Designing a minibinder for a Caenorhabditis BolA-like protein

The target is a BolA-like protein from Caenorhabditis, or possibly one domain of it. The binding site spans a helical surface, part of a beta sheet and the adjoining loops, and it mixes hydrophobic, polar and charged side chains.

Target sequence: MSSPADRVKTLLEEAIKPEKLNVIDESGGCEGFKFRILIIAEAFAGKRTLQNHRIVQEALAPIMKETHALTICAYAPEKWNQMTTEDREVAGCLDLAEGI

The starting design is a minibinder of 82 residues: GAADALIEILKEEGLISKDERYPGDIFIVNGKDYDKALYIYNNYNLSDEEKKKMRNVISYIKEYPVIFTFSKKDLIELMEEQ

In silico complex, binder last:
């Protein structure tokens, strides 16, 4: 039986086929799953940030009723590579980059 | 602008709050509190522009009723969607 984080990774890998993926499980055991996700994929190229968030949320549809909190950092590889350390920090995504 | 005014109302009512883990303007959005979102929409004297932005917020949290983390830029982008 795979962990909740492994299930999230599998769903995202199958639906989006990311170049880079980091899933941090911050669930406290009370209210359901709490995840922070950094996902870098060509599928996000040319799209707005909120469009990318919706792509991720749709991929995670099977577990959304069990999910309490979700942080999503979703970027195309070219966009992510152009982002400075400050850009990543302002977006709330800098610490997630440590896992990729 | 109308987006900044709405953000202050959302903060005042507790629908959003600053995520203190980050030095920048990163907000925790309580998408589970749909009732609060409706209360704000129905009981504040919002301009037509503010109402449109609030409908975008309500529509988003209705679809995915979870707690979200957004930068200020992303939250404004949501408010200005379509």

All structures and effects on binding described here are computed estimates that have not been tested by experiment. Each mutant is made from the best design so far, called the template, and is compared with it. Replacements are always in the binder.

1. What does D35E do in the binder's second helix? It is expected to enhance affinity, and the mutant becomes the template. Neither Asp35 nor the longer, equally acidic Glu35 keeps a steady contact with the target. Elsewhere, binder Glu77 loses a hydrogen bond to the backbone of target Thr49, so the contacts do not explain the gain.

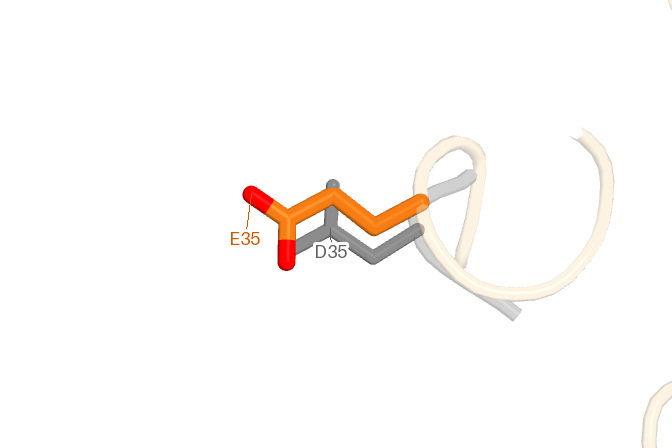
D35E, with the old side chain in gray and the new one in orange; target residues, blue in the close-ups, are too distant to be drawn here. Each close-up shows one of several predicted models, with close polar atoms joined by dashes; the text counts only contacts that most of the models share.

2. How does L78Y fare in the fourth helix? Predicted affinity falls sharply, and Leu78 stays. The leucine rests against target Leu50, and the tyrosine does too. Since the contact survives, the problem may be one of fit: a large, flat ring with a polar tip probably suits this spot less well than a branched aliphatic side chain.

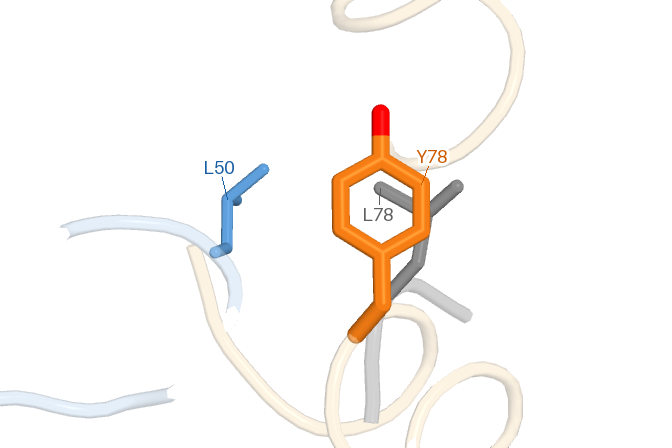
L78Y, shown with target Leu50.

3. What follows from F68H in the third strand? The mutant scores above the template and takes its place. Binder Phe68 lies against target Gln57, whereas the smaller histidine only grazes target Gln57 and Leu70. Nearby, binder Tyr64 gains a hydrogen bond to target Glu58, and binder Val66 loses contact with target Met64. The benefit may come from how these neighbors settle around a smaller, more polar ring.

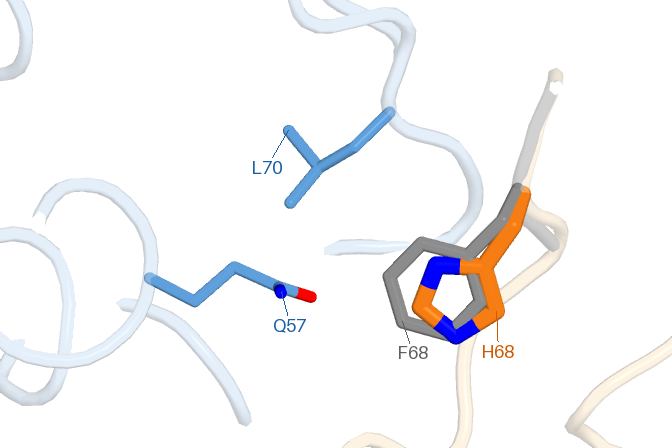
F68H, with target Gln57 and Leu70.

4. Does E50M in the third helix change the prediction? Predicted affinity stays about level, and the template keeps Glu50. The replacement trades a negative charge for a hydrophobic side chain, but neither residue has a lasting contact with the target, which is consistent with the lack of effect.

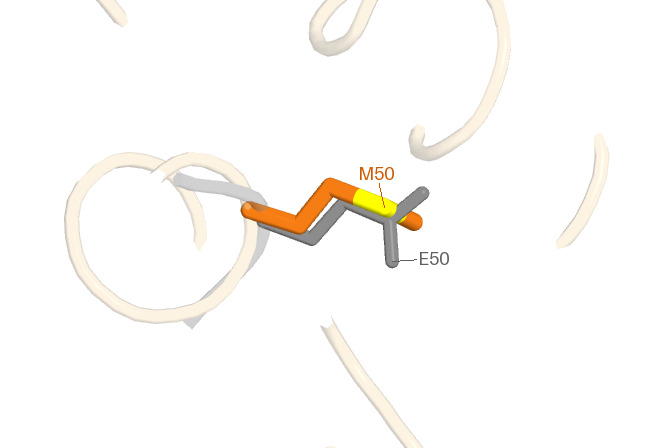
E50M, with no target residue near enough to draw.

5. What is the effect of S17K in the first strand? This mutant scores about the same as the template and is not adopted. Lysine adds length and a positive charge, yet like the serine it finds no steady partner on the target.

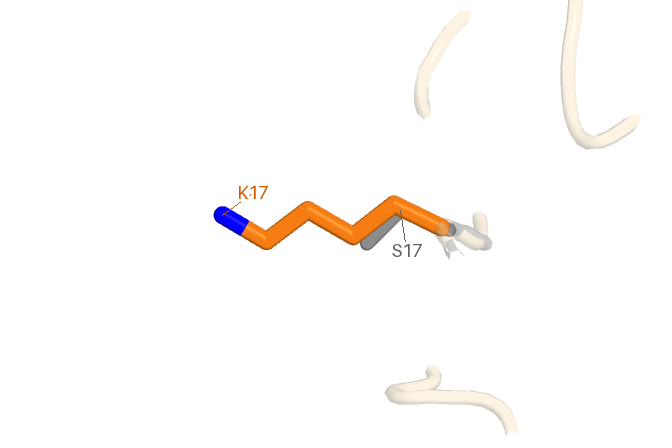
S17K, with no target residue within drawing range.

6. What happens when R21M, E63S and I67P are combined? The mutant scores far below the template and is set aside. It cannot be placed reliably on the target, so its contacts are unknown. In the template, binder Arg21 forms a salt bridge with target Glu26, binder Glu63 lies near target Glu58, and the backbone of binder Ile67 hydrogen-bonds to those of target His68 and Leu70. Proline lacks the amide hydrogen used in such strand pairing, which makes I67P a plausible cause, though it is not tested alone.

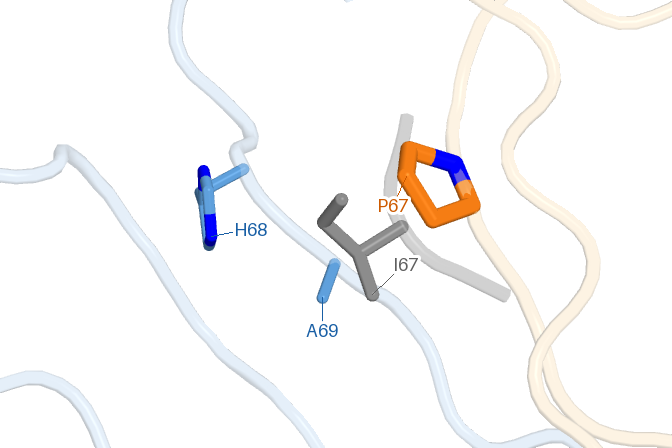
I67P, with target His68 and Ala69.

7. How does the third helix respond to Y60H? The replacement is expected to reduce affinity greatly, so Tyr60 is retained. The tyrosine lies against target Leu50 and Arg54 and hydrogen-bonds to target Gln57. Histidine merely brushes Leu50 and seems too short to span this surface. Binder Tyr64 also loses its hydrogen bond to target Glu58, and a new one from binder His68 to target Gln57 does not make up the difference.

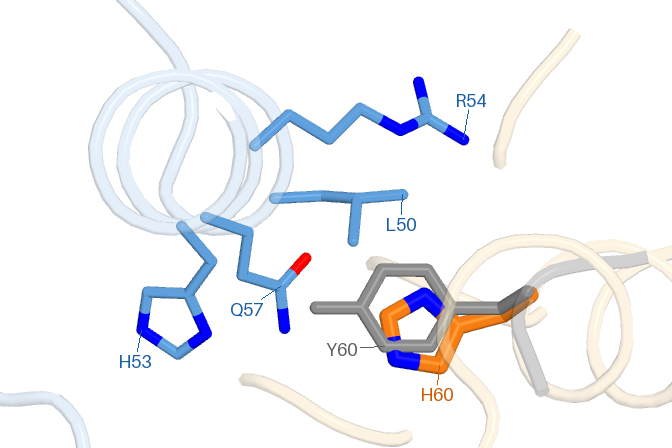
Y60H, with target Leu50, His53, Arg54 and Gln57.

8. What do E63F, Y64R and I67P do together? Predicted affinity falls steeply, and the template stands. No trustworthy bound arrangement emerges. The replacements remove binder Glu63 from beside the like charge of target Glu58, but also take away the Tyr64 ring that meets target Arg54, Gln57 and Glu58. Proline again enters the paired strand, which strengthens the suspicion against it without separating its effect from the others.

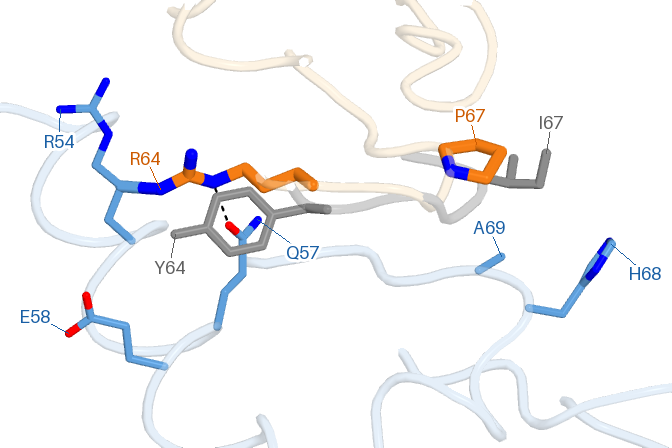
Y64R and I67P, with target Arg54, Gln57, Glu58, His68 and Ala69.

9. Where does a mutant with R21A, I67D and H68Y stand? It scores below the template and is dropped. Binder Ala21 loses the salt bridge to target Glu26. Binder Asp67 preserves the backbone pairing and the contact with target Ala69, but no longer packs against target His68. Binder Tyr68 hydrogen-bonds to target Gln57 and touches target Leu70, while binder Tyr60 exchanges its contacts with target Arg54 and Gln57 for target His53. No single replacement can be blamed, but the modeled strand pairing evidently survives without isoleucine.

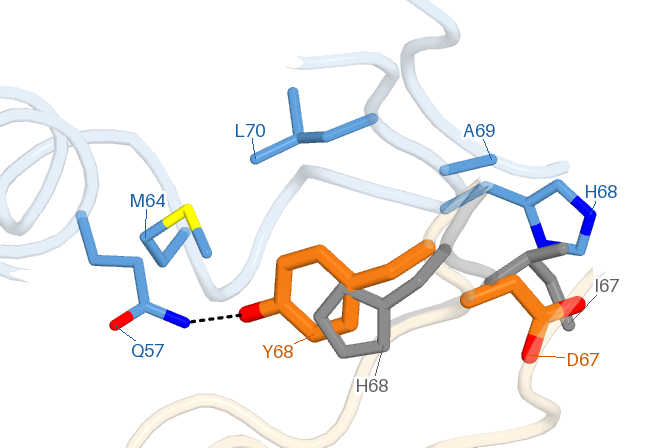
I67D and H68Y, with target Gln57, Met64, His68, Ala69 and Leu70.

10. What comes of L78D? It is expected to reduce affinity severely, and the template is unchanged. Binder Leu78 sits against target Leu50, whereas the aspartate mutant has no dependable position on the target. A likely reason is the cost of stripping water from a charged group beside a hydrophobic side chain.

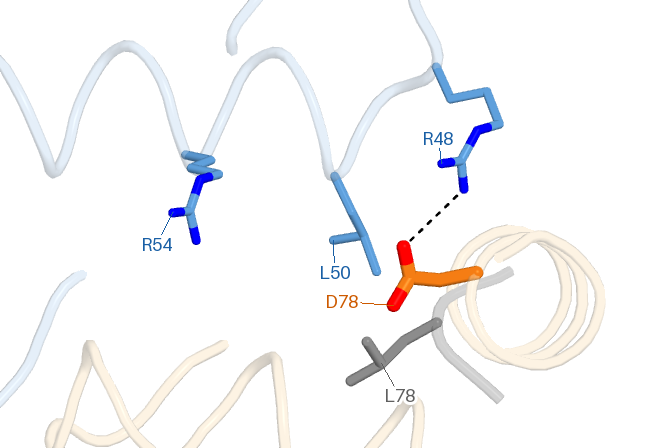
L78D, with target Arg48, Leu50 and Arg54.

11. How does F70L in the third strand compare? Predicted affinity falls, so Phe70 remains. Its ring nestles against target Leu50 and His53, while leucine keeps only a faint contact with His53. Both side chains are hydrophobic, which suggests that the reach and flat face of the ring matter here.

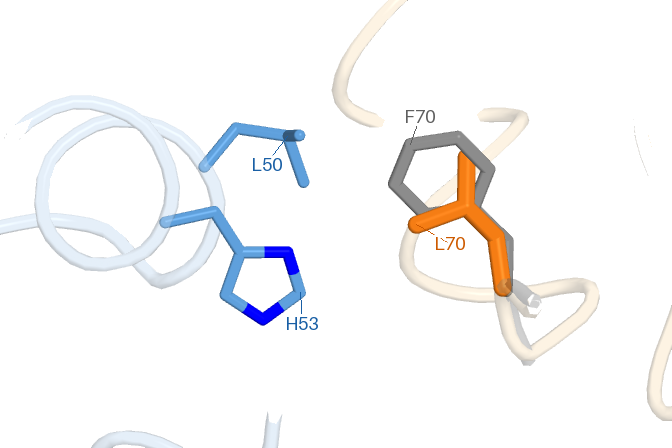
F70L, with target Leu50 and His53.

12. What is the joint effect of R21V, H68F and F70Y? The mutant scores far below the template and is discarded. Binder Val21 gives up the salt bridge to target Glu26. Restoring binder Phe68 undoes an earlier gain, and the hydrogen bond from binder Tyr64 to target Glu58 disappears. Binder Tyr70 adds a hydrogen bond to target His53 but leaves target Leu50. Any of these losses may contribute, and new contacts elsewhere do not offset them.

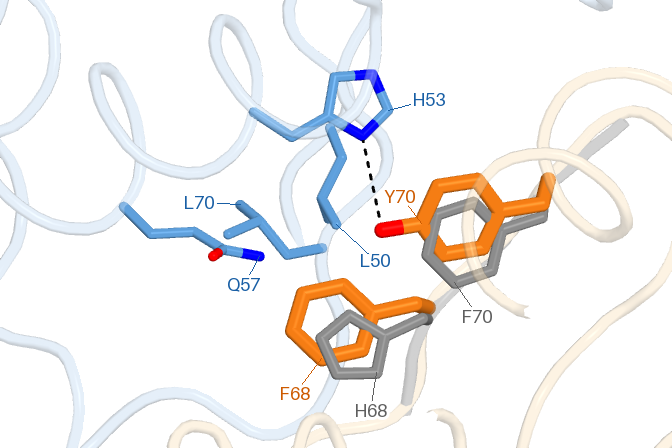
F70Y and H68F, with target Leu50, His53, Gln57 and Leu70.

13. What does Y64K do in the loop before the third strand? Predicted affinity falls a long way, and Tyr64 is kept. The tyrosine leans on target Arg54 and Gln57 and hydrogen-bonds to target Glu58. Lysine retains only the Gln57 contact and, despite its charge, forms no salt bridge with Glu58. A broad ring with a hydroxyl appears to suit this patch better than a flexible cation.

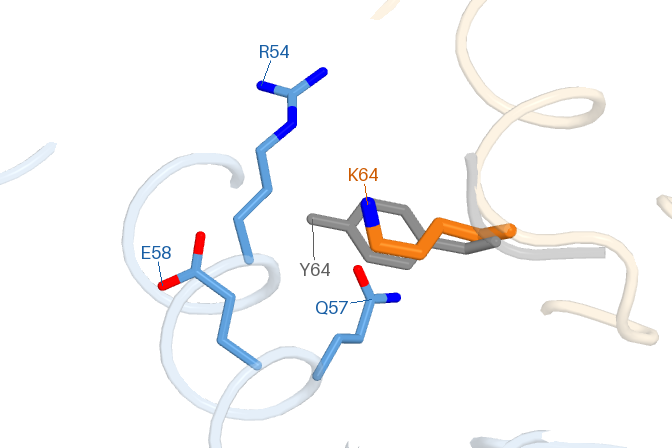
Y64K, with target Arg54, Gln57 and Glu58.

14. How does V66A fare in the same loop? The mutant scores far below the template, which keeps Val66. Valine fits against target Thr67, His68 and Leu70, but alanine only skims Thr67 and His68. Removing the methyl branches probably leaves a gap right beside the paired strands.

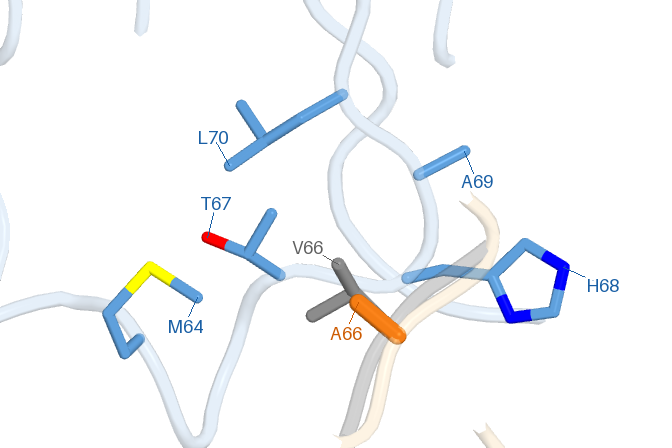
V66A, with target Met64, Thr67, His68, Ala69 and Leu70.

15. What results from E77Q in the fourth helix? It is expected to reduce affinity and is not carried forward. Both side chains hydrogen-bond to the backbone of target Thr49 and Leu50, but glutamine loses the salt bridge to target Arg48 and the packing against Arg48 and Leu50. Target Arg54 also switches its salt bridge from binder Glu81 to binder Glu63. Because glutamate and glutamine are so alike in shape, the charge is the likely difference.

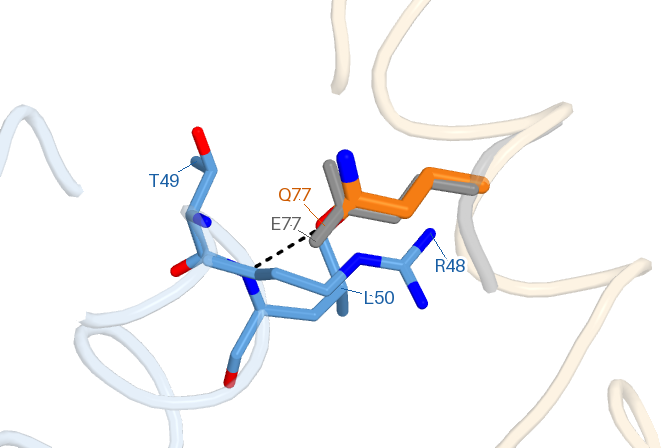
E77Q, with target Arg48, Thr49 and Leu50.

16. What does the charge reversal E81R do near the binder's C terminus? Predicted affinity falls, and Glu81 stays. The glutamate forms a salt bridge with target Arg54, whereas arginine puts a positive charge close to target Arg48 and Arg54. Repulsion probably replaces attraction, and a new salt bridge from binder Glu63 to Arg54 is not enough to compensate.

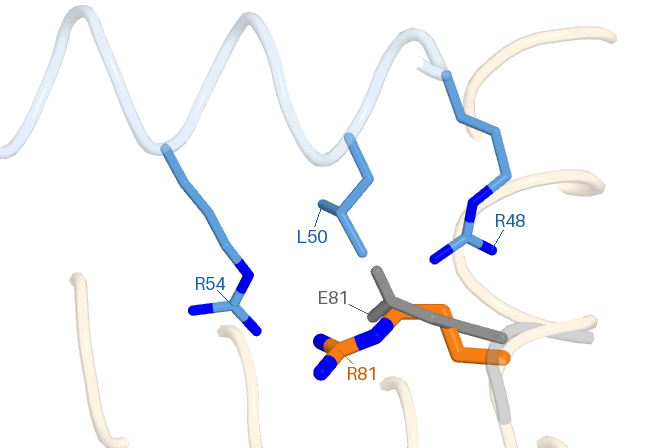
E81R, with target Arg48, Leu50 and Arg54.

17. How do S17K, K53M and V57I perform together? Predicted affinity rises, and all three enter the template. None of these positions holds a steady contact with the target before or after, so the contacts offer no explanation. S17K alone makes little difference, which points to the third-helix replacements or to the combination. They might improve the binder's own packing, but that is conjecture.

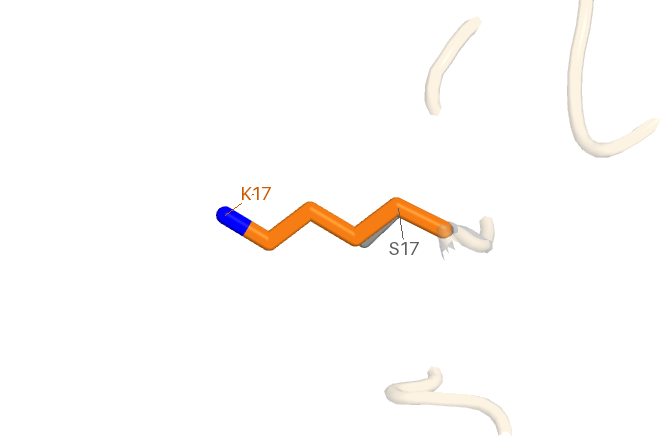
S17K, with no target residue close enough to appear.

18. What happens with L78A? The mutant scores far below the template, and Leu78 is retained. Alanine still touches target Leu50 but offers much less hydrophobic surface, and binder Glu77 loses both its packing and its backbone hydrogen bond with that residue. Taken with the tyrosine and aspartate mutants, this suggests that position 78 needs a nonpolar side chain of about leucine's size and shape.

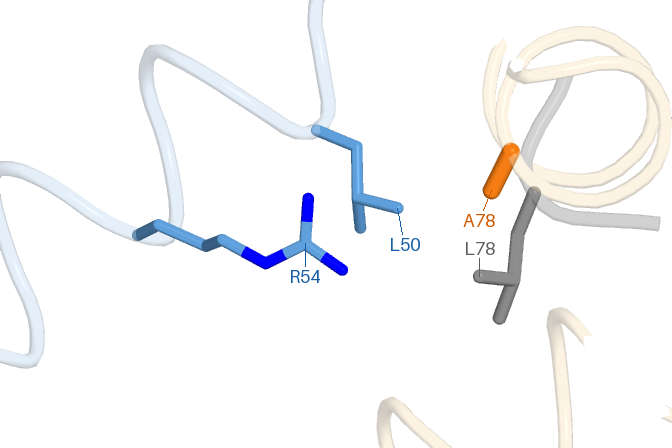
L78A, with target Leu50 and Arg54.

The best design overall is mutant 17, which carries D35E, F68H, S17K, K53M and V57I. It scores far above the starting design, and its interface is predicted with confidence.

Final sequence: GAADALIEILKEEGLIKKDERYPGDIFIVNGKDYEKALYIYNNYNLSDEEKKMMRNIISYIKEYPVIHTFSKKDLIELMEEQ

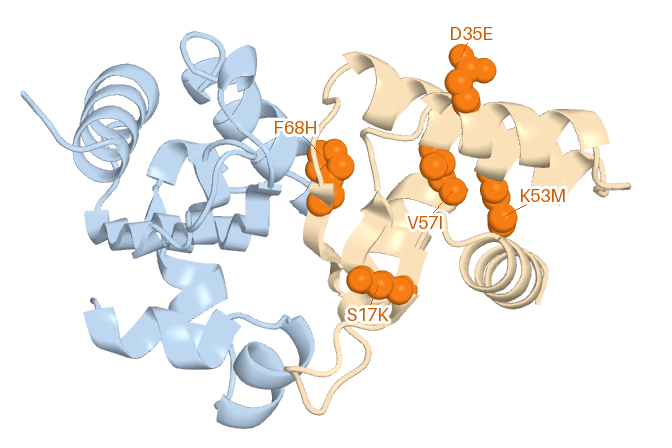
The whole final complex, with the target in pale blue, the binder in pale orange and the side chains that differ from the start as orange spheres.

For this target, the predictions favor a binder strand that pairs with the backbone of target His68 and Leu70, as binder Ile67 and Thr69 do in the final design. Beside that pairing, they favor the branched bulk of valine at binder position 66 and histidine over phenylalanine at binder position 68. Replacements away from the interface can also raise predicted affinity, for reasons the contacts do not reveal.

On the helical surface, the predictions favor surrounding target Leu50 with a leucine at binder position 78, a phenylalanine at 70 and a tyrosine at 60. Binder Tyr60 and Tyr64 combine packing against target Arg54 with hydrogen bonds to target Gln57 and Glu58, respectively. Acidic side chains are preferred at binder positions 77 and 81, facing target Arg48 and Arg54.

The same predictions argue against shrinking binder residues 60, 66, 70 or 78, putting a bulky ring or a negative charge at 78, replacing the ring at 64 with lysine, neutralizing 77 or reversing the charge at 81. Proline in the pairing strand, although tested only alongside other replacements, also looks best avoided.